Scientist: The target is NADH-quinone oxidoreductase from a Chloroflexota bacterium, though the sequence may cover just one domain. Enzymes of this family pass electrons from NADH to a quinone. The binder is a minibinder of 64 residues.

Target sequence: MDVAAVVQALQAAFPDCDVAARAVSIDDTFVTLPVGALRTAIELLHERFDLYHLSTITGIDTGEAVEILYHFWDRRGLTLRIVLPYDALHVASVTDLIPGAAFYEREIIEMLDVMVEGHPDPRPMLLPDDWDEGAPLRKQTEAV
Starting binder sequence: MDEKFVKLMLEKAEKVKKVAKKLKKKSPEKSRILLNRQSDEGYVNLVRFGNIEAYKKSLKILFS

What does the site look like?

Colleague: It has three parts. One is a stretch of strands, including the target's Arg22, Val24, Ser25, Phe30, Ser55 to Asp61, Leu69, His71 and Trp73. The second is a helix face with Phe103, Tyr104, Glu107 and Met111. The third is a run of loops from Met125 to Lys139, where greasy residues such as Leu126, Leu127 and Leu137 sit among charged ones such as Asp130 and Glu133. The binder lays two helices and a following loop across all this. Every verdict on binding here comes from a computed interface score, and the structures are modelled too. Whether any design really binds is unknown.

Scientist: Trial 1 is Phe49 to Trp, in the loop after the binder's second helix. How does it fare?

Colleague: It ranks higher than the starting design, so Trp49 is carried forward in the new template. Phe49 lies against the target's Val24, Asp28 and Phe30. Trp49 keeps Val24 and Phe30 but gives up Asp28, while the binder's Lys12 gains packing on Ile60. A likely reason is that the larger aromatic ring suits the greasy pair it still covers.

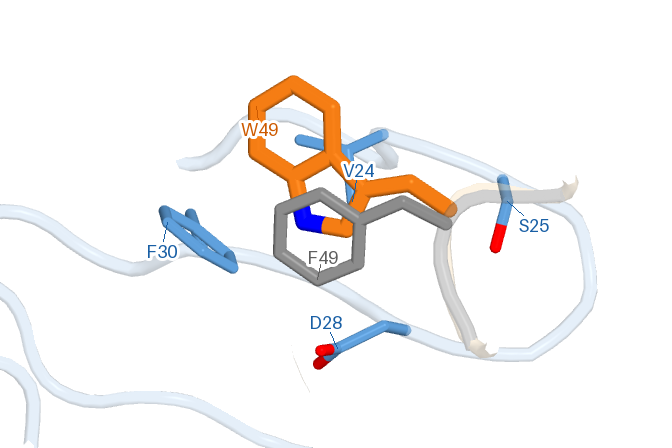
Phe49 to Trp in close-up, with the old side chain gray, the new one orange, and the target's Val24, Ser25, Asp28 and Phe30 blue. These views use one predicted model apiece and draw its polar contacts as dashes; the description keeps to bonds found in a majority of the models.

Scientist: Trial 2 pairs Glu41 to Lys, in the second helix, with Arg48 to Gln, in the loop. What happens?

Colleague: The pair ranks far lower, and the template stays. Glu41 packs on the target's Thr58 but sits near Glu107, a like charge. Lys41 turns that into a salt bridge and loses Thr58. At 48, the backbone hydrogen bond to Ser25 and the packing on Trp73 survive, but the side chain's hydrogen bond to Ser55 goes. Elsewhere, Lys4 loses its salt bridge with Glu64, and Arg37 its bond to the backbone of Ile57. Perhaps one new salt bridge can't repay those polar losses, though the trial doesn't show which edit does the harm.

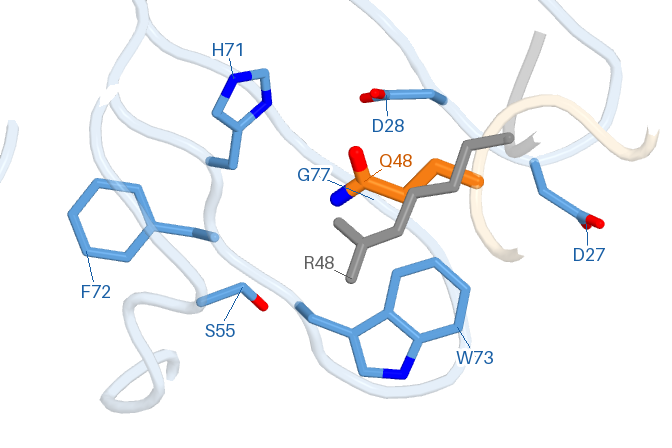
Arg48 to Gln in close-up, with the target's Asp27, Asp28, Ser55, His71, Phe72, Trp73 and Gly77.

Scientist: Trial 3 is Leu34 to Lys, in the second helix. Where does it land?

Colleague: Far lower than the template, which is kept. Leu34 packs on the target's Met111 and Leu126. The model can't place the Lys34 variant with any confidence, so there are no new contacts to read. The probable trouble is a charged side chain put where the neighbors are greasy.

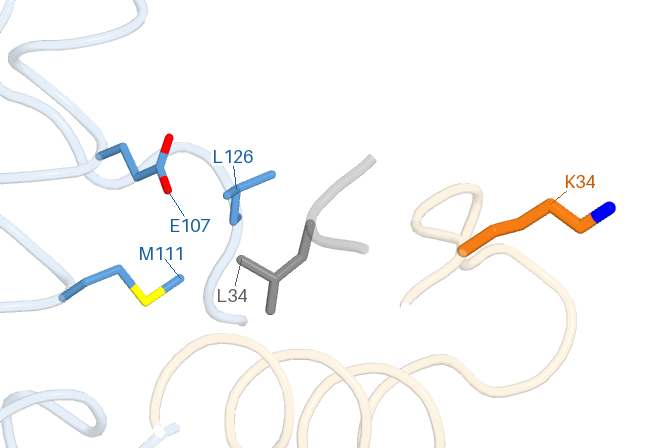
Leu34 to Lys in close-up, the variant laid onto the earlier design's pose, with the target's Glu107, Met111 and Leu126.

Scientist: Trial 4 joins Ile33 to Phe and Glu41 to Asp, both in the second helix. How does the pair rank?

Colleague: Lower, so neither edit is kept. Phe33 packs on the target's Leu126, just as Ile33 does. Asp41 still packs on Thr58, adds a hydrogen bond to it, and no longer crowds Glu107. The edited positions therefore don't explain the drop. The losses lie elsewhere: Lys12 leaves Ile60, Arg37 leaves Phe103, and Lys15 comes near Lys139, a like charge. Those shifts may be the cost, but neither edit can be singled out.

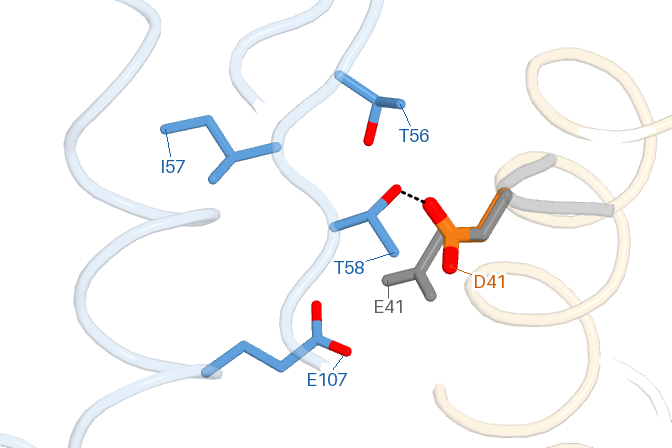
Glu41 to Asp in close-up, with the target's Thr56, Ile57, Thr58 and Glu107.

Scientist: Trial 5 combines Phe5 to His and Lys15 to Met, both in the first helix. What is the result?

Colleague: This pair ranks higher, and the template now carries His5 and Met15 along with Trp49. Phe5 packs on the target's Leu69, whereas His5 packs on Phe30. Lys15's side chain hydrogen-bonds to the backbone of Arg138, whereas Met15 packs on Leu137. The salt bridge between Lys4 and Glu64 is lost along the way. Met15 plausibly helps by setting a greasy side chain against a greasy neighbor, but the two edits came together and the credit can't be divided.

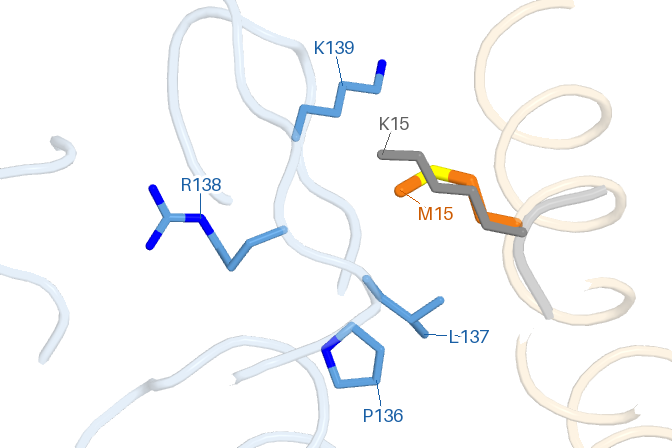
Lys15 to Met in close-up, with the target's Pro136, Leu137, Arg138 and Lys139.

Scientist: Trial 6 returns to position 5, with His5 to Tyr. Does the ranking move?

Colleague: It ranks lower, and His5 stays. That is surprising from the contacts alone. Tyr5 keeps the target's Phe30, adds packing on Glu67, and hydrogen-bonds to both Glu67 and Arg81. Val44 also gains Ser55, and Trp49 gains a hydrogen bond to Asp28. Nothing listed is lost, so the contacts don't explain the drop.

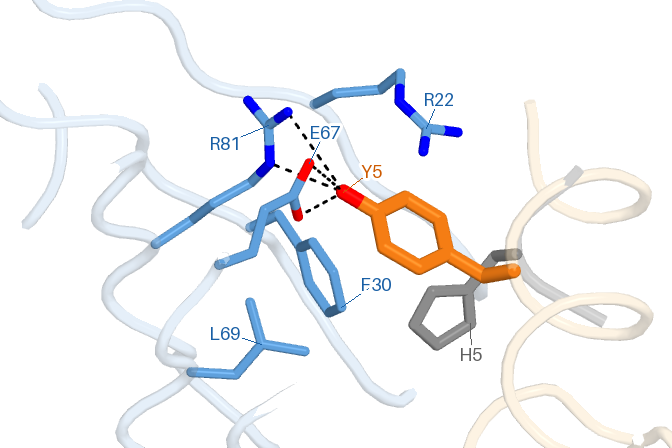
His5 to Tyr in close-up, with the target's Arg22, Phe30, Glu67, Leu69 and Arg81.

Scientist: Trial 7 is Arg48 to Asp, in the loop. What do the predictions say?

Colleague: The edit ranks lower, so Arg48 remains. Asp48 keeps the backbone hydrogen bond to the target's Ser25 but loses both side-chain contacts, the hydrogen bond to Ser55 and the packing on Trp73. Small gains appear elsewhere, with Met9 on Ile60, Leu34 on Leu126, and a hydrogen bond from Trp49 to Asp28, while Lys12 leaves Ile60. The simplest inference is that Asp is too short to replace what Arg does here.

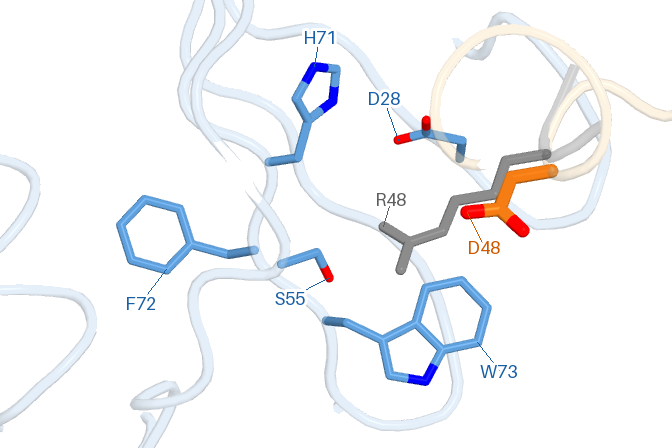
Arg48 to Asp in close-up, with the target's Asp28, Ser55, His71, Phe72 and Trp73.

Scientist: Trial 8 is Ile33 to Val, in the second helix. How does it compare?

Colleague: It ranks level with the template, which stays unchanged. Val33 packs on the target's Leu126 as Ile33 does. Around it, His5 gains a hydrogen bond to Glu67, Trp49 gains one to Asp28, Val44 touches Ser55, and Lys12 loses Ile60. The two side chains are both greasy and close in size, which probably explains the tie.

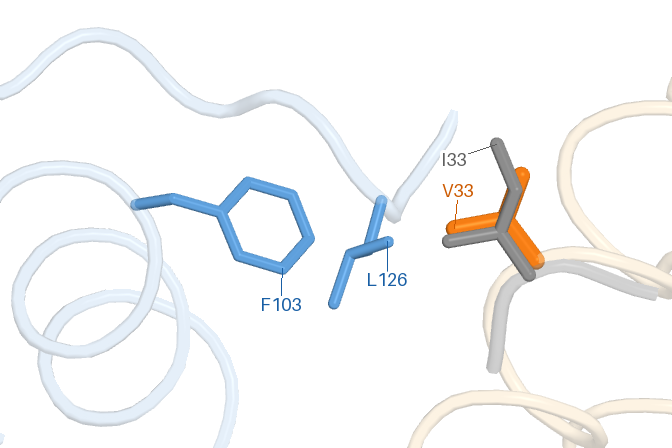
Ile33 to Val in close-up, with the target's Phe103 and Leu126.

Scientist: Trial 9 puts Lys26 to Pro, in the first helix, together with Arg48 to Glu, in the loop. What comes out?

Colleague: A far lower rank, and the template holds. Lys26 forms a salt bridge with the target's Asp130, and Arg48 has its contacts with Ser25, Ser55 and Trp73. The variant gets no trustworthy pose, so what replaces them can't be said. Proline tends to disrupt a helix, which may be part of the problem, but the trial doesn't separate it from the edit at 48.

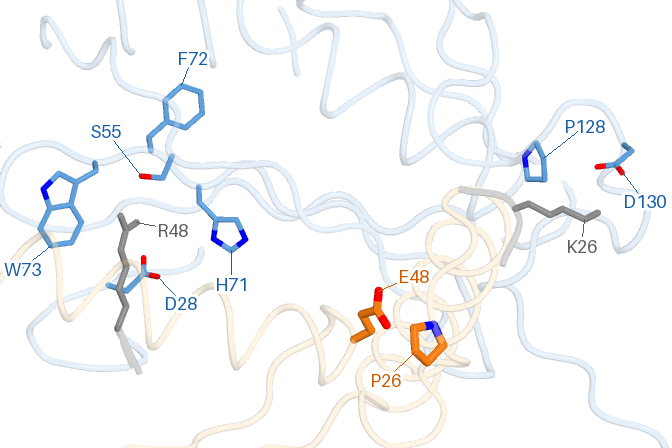
Lys26 to Pro and Arg48 to Glu in close-up, the variant laid onto the earlier design's pose, with the target's Asp28, Ser55, His71, Phe72, Trp73, Pro128 and Asp130.

Scientist: Trial 10 takes Asp2 to Leu, near the start of the chain, and Lys30 to Leu, in the second helix. Where does that rank?

Colleague: Lower than the template, so both edits are dropped. Asp2 packs on the target's Arg22 and forms a salt bridge with it. Leu2 has neither, and only grazes Val24. Leu30 packs on Leu126 much as Lys30 does, while Ile33 loses that same residue. The missing charge pair at Arg22 is a reasonable suspect, though the edit at 30 can't be cleared.

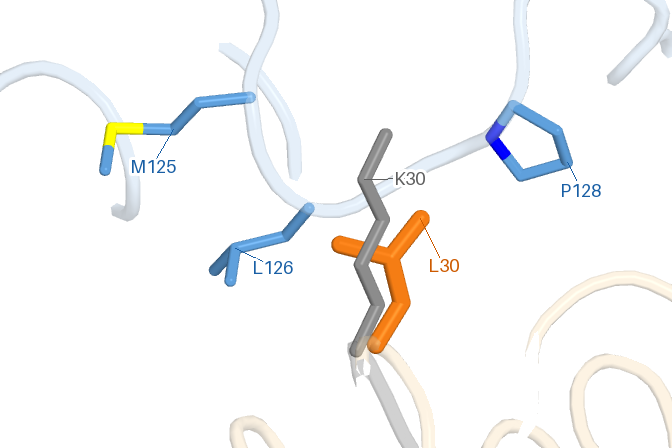
Lys30 to Leu in close-up, with the target's Met125, Leu126 and Pro128.

Scientist: Trial 11 uses Lys30 to Leu again, now with Leu8 to Ser, in the first helix. What is the outcome?

Colleague: This one also ranks lower, leaving the template as it is. Leu8 packs on the target's Ile60 and Thr62, and Ser8 keeps only Ile60. Leu30 again holds Leu126. Lys4 regains its salt bridge with Glu64, but Arg37 loses both Phe103 and the backbone of Ile57. Ser8 is small and polar, so it probably covers Ile60 less well, but again the two edits are not separated.

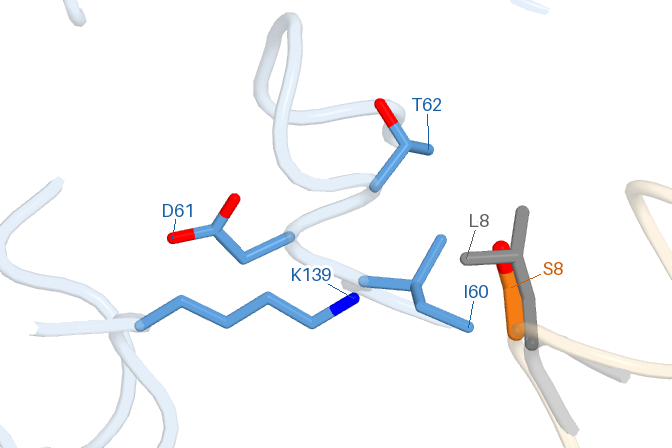
Leu8 to Ser in close-up, with the target's Ile60, Asp61, Thr62 and Lys139.

Scientist: Trial 12 is Asn45 to His, late in the second helix. How does it do?

Colleague: It ranks lower, and Asn45 is retained. Asn45 hydrogen-bonds to the target's Thr58 and His71. His45 keeps the bond to His71 but swaps the one to Thr58 for packing on Thr58, Leu69 and His71. His5 gains a hydrogen bond to Glu67, and Trp49 gains packing and a hydrogen bond at Asp28. The lost bond to Thr58 may outweigh all that, but this is a tentative reading.

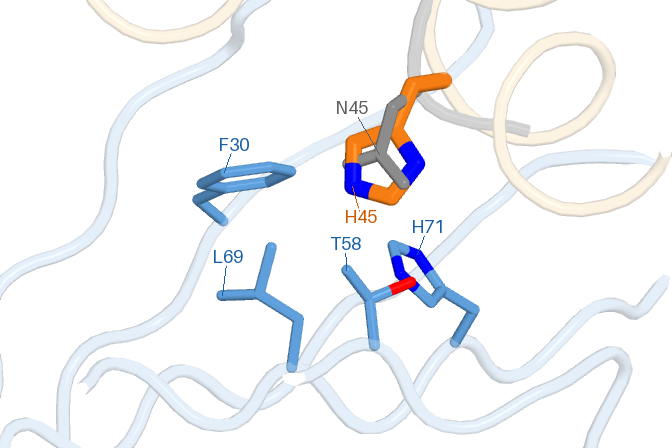
Asn45 to His in close-up, with the target's Phe30, Thr58, Leu69 and His71.

Scientist: Trial 13 is Arg37 to Pro, in the middle of the second helix. What follows?

Colleague: The rank falls far lower, and Arg37 stays. Its side chain has the richest set of contacts in the binder: hydrogen bonds to the target's Thr56 and to the backbone of Ile57, packing on Phe103 and Tyr104, and a salt bridge with Glu107. Pro37 has no lasting contact with the target. Glu41 also loses Thr58, and Lys12 loses Ile60. Scattered gains near the start of the chain don't make up for it. Proline has no charge or polar side-chain group to offer, which likely accounts for much of the fall.

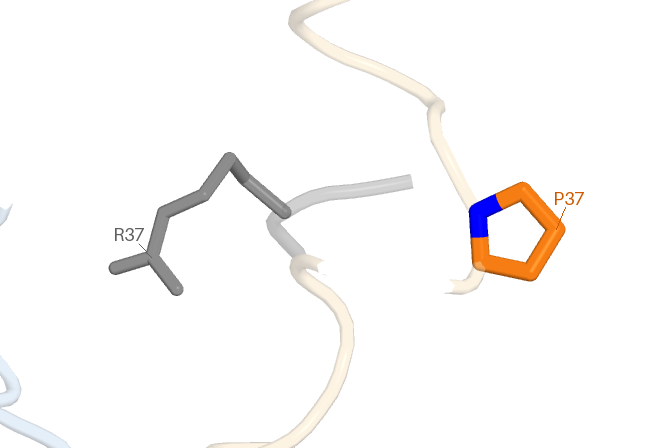
Arg37 to Pro in close-up, the old binder laid onto the new pose, with no target residue close enough to be drawn.

Scientist: Trial 14 puts His at two places in the second helix, Lys30 to His and Arg37 to His. What happens there?

Colleague: The pair ranks level with the template, which is kept. His37 still packs on the target's Phe103 and hydrogen-bonds to Glu107, but loses Thr56, Ile57 and Tyr104. His30 holds Leu126 and adds Leu127 and Pro128. Met9 gains Thr58 and Ile60, while Lys12 loses Ile60 and Ile33 loses Leu126. The wider packing at 30 may offset the losses at 37, but only the pair was tried.

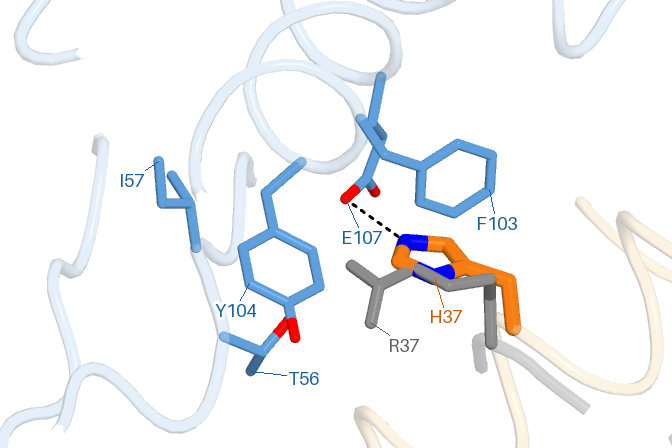
Arg37 to His in close-up, with the target's Thr56, Ile57, Phe103, Tyr104 and Glu107.

Scientist: Trial 15 takes Val16 to Arg and Val19 to Met, both in the first helix. How does it rank?

Colleague: Far lower, so both valines stay. The new contacts look generous. Arg16 keeps the target's Leu137 and adds a salt bridge with Glu107, while Met19 keeps Pro136 and adds Met111 and Leu137. Yet Leu34 loses Met111, and Arg37 loses the backbone of Ile57. Perhaps the bulkier side chains push their neighbors aside, though which of them matters more is unknown.

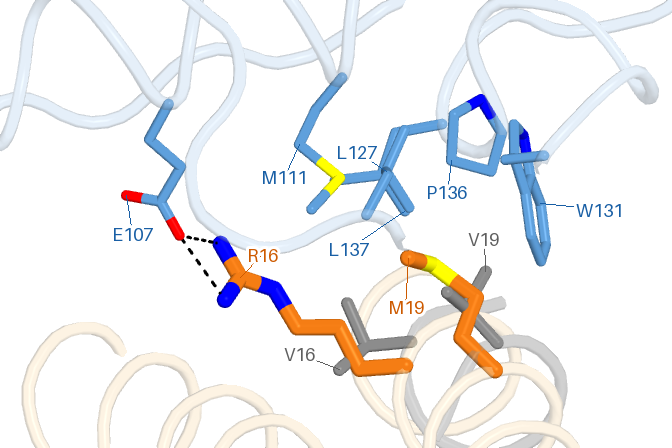
Val16 to Arg and Val19 to Met in close-up, with the target's Glu107, Met111, Leu127, Trp131, Pro136 and Leu137.

Scientist: Trial 16 is Arg48 to Ile, in the loop. And the ranking?

Colleague: Far lower, and the template keeps Arg48. Ile48 still packs on the target's Trp73, but the backbone hydrogen bond to Ser25 and the side-chain one to Ser55 both disappear. Met1 gains Val24, and Lys12 loses Ile60. Since an Ile side chain can't hydrogen-bond, packing alone is probably not enough here.

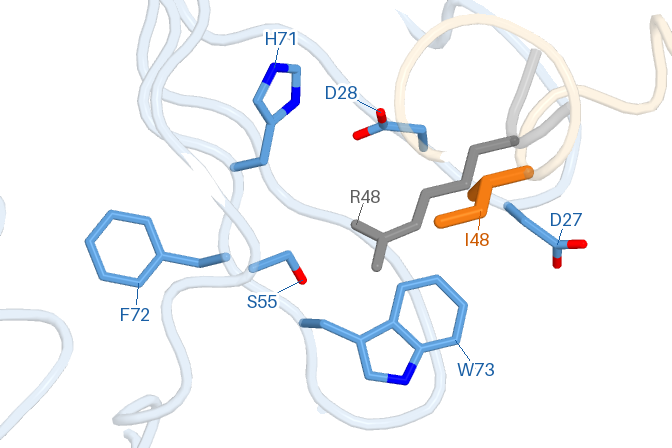
Arg48 to Ile in close-up, with the target's Asp27, Asp28, Ser55, His71, Phe72 and Trp73.

Scientist: Which design stands at the end?

Colleague: The template from trial 5, which differs from the start by Phe5 to His, Lys15 to Met and Phe49 to Trp. It ranks higher than the starting design, and its modelled interface is a confident one.

Final binder sequence: MDEKHVKLMLEKAEMVKKVAKKLKKKSPEKSRILLNRQSDEGYVNLVRWGNIEAYKKSLKILFS

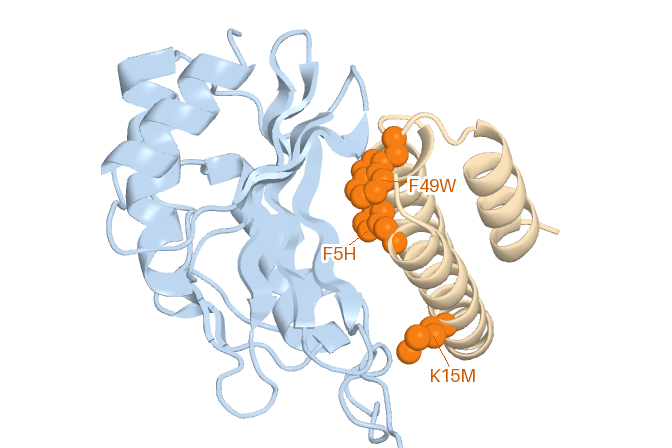
The whole final complex, target pale blue and binder pale orange, with the side chains at 5, 15 and 49 as orange spheres.

Scientist: So what does this target want from a binder?

Colleague: Above all, the predictions favor Arg at 48, beside the target's Ser55 and Trp73. Asp and Ile each rank lower there on their own, and Gln and Glu do so in pairs. At 49 they favor a large aromatic, Trp over Phe, against Val24 and Phe30.

In the second helix, 34 wants a greasy side chain facing Met111 and Leu126, and Lys is one to avoid. Position 33 accepts Ile or Val. At 37, a side chain that can reach Glu107 looks important: Arg serves, Pro fails badly, and His holds level only alongside His30. Asn45 is preferred to His, close to Thr58 and His71.

In the first helix, His5 outranks Tyr5. Its advantage over Phe5 is less certain, as is that of Met15 over Lys15, because those edits came together. Leu8, Val16 and Val19 look best left as they are, though only pairs tested them. The same doubt covers the charged partners Asp2 for Arg22 and Lys26 for Asp130. Glu11 with Lys139 and Lys22 with Glu133 were never tested.

The broader caution is that extra contacts don't guarantee a better rank. Tyr5 and the Arg16 and Met19 pair both gain contacts where they sit, and both rank lower.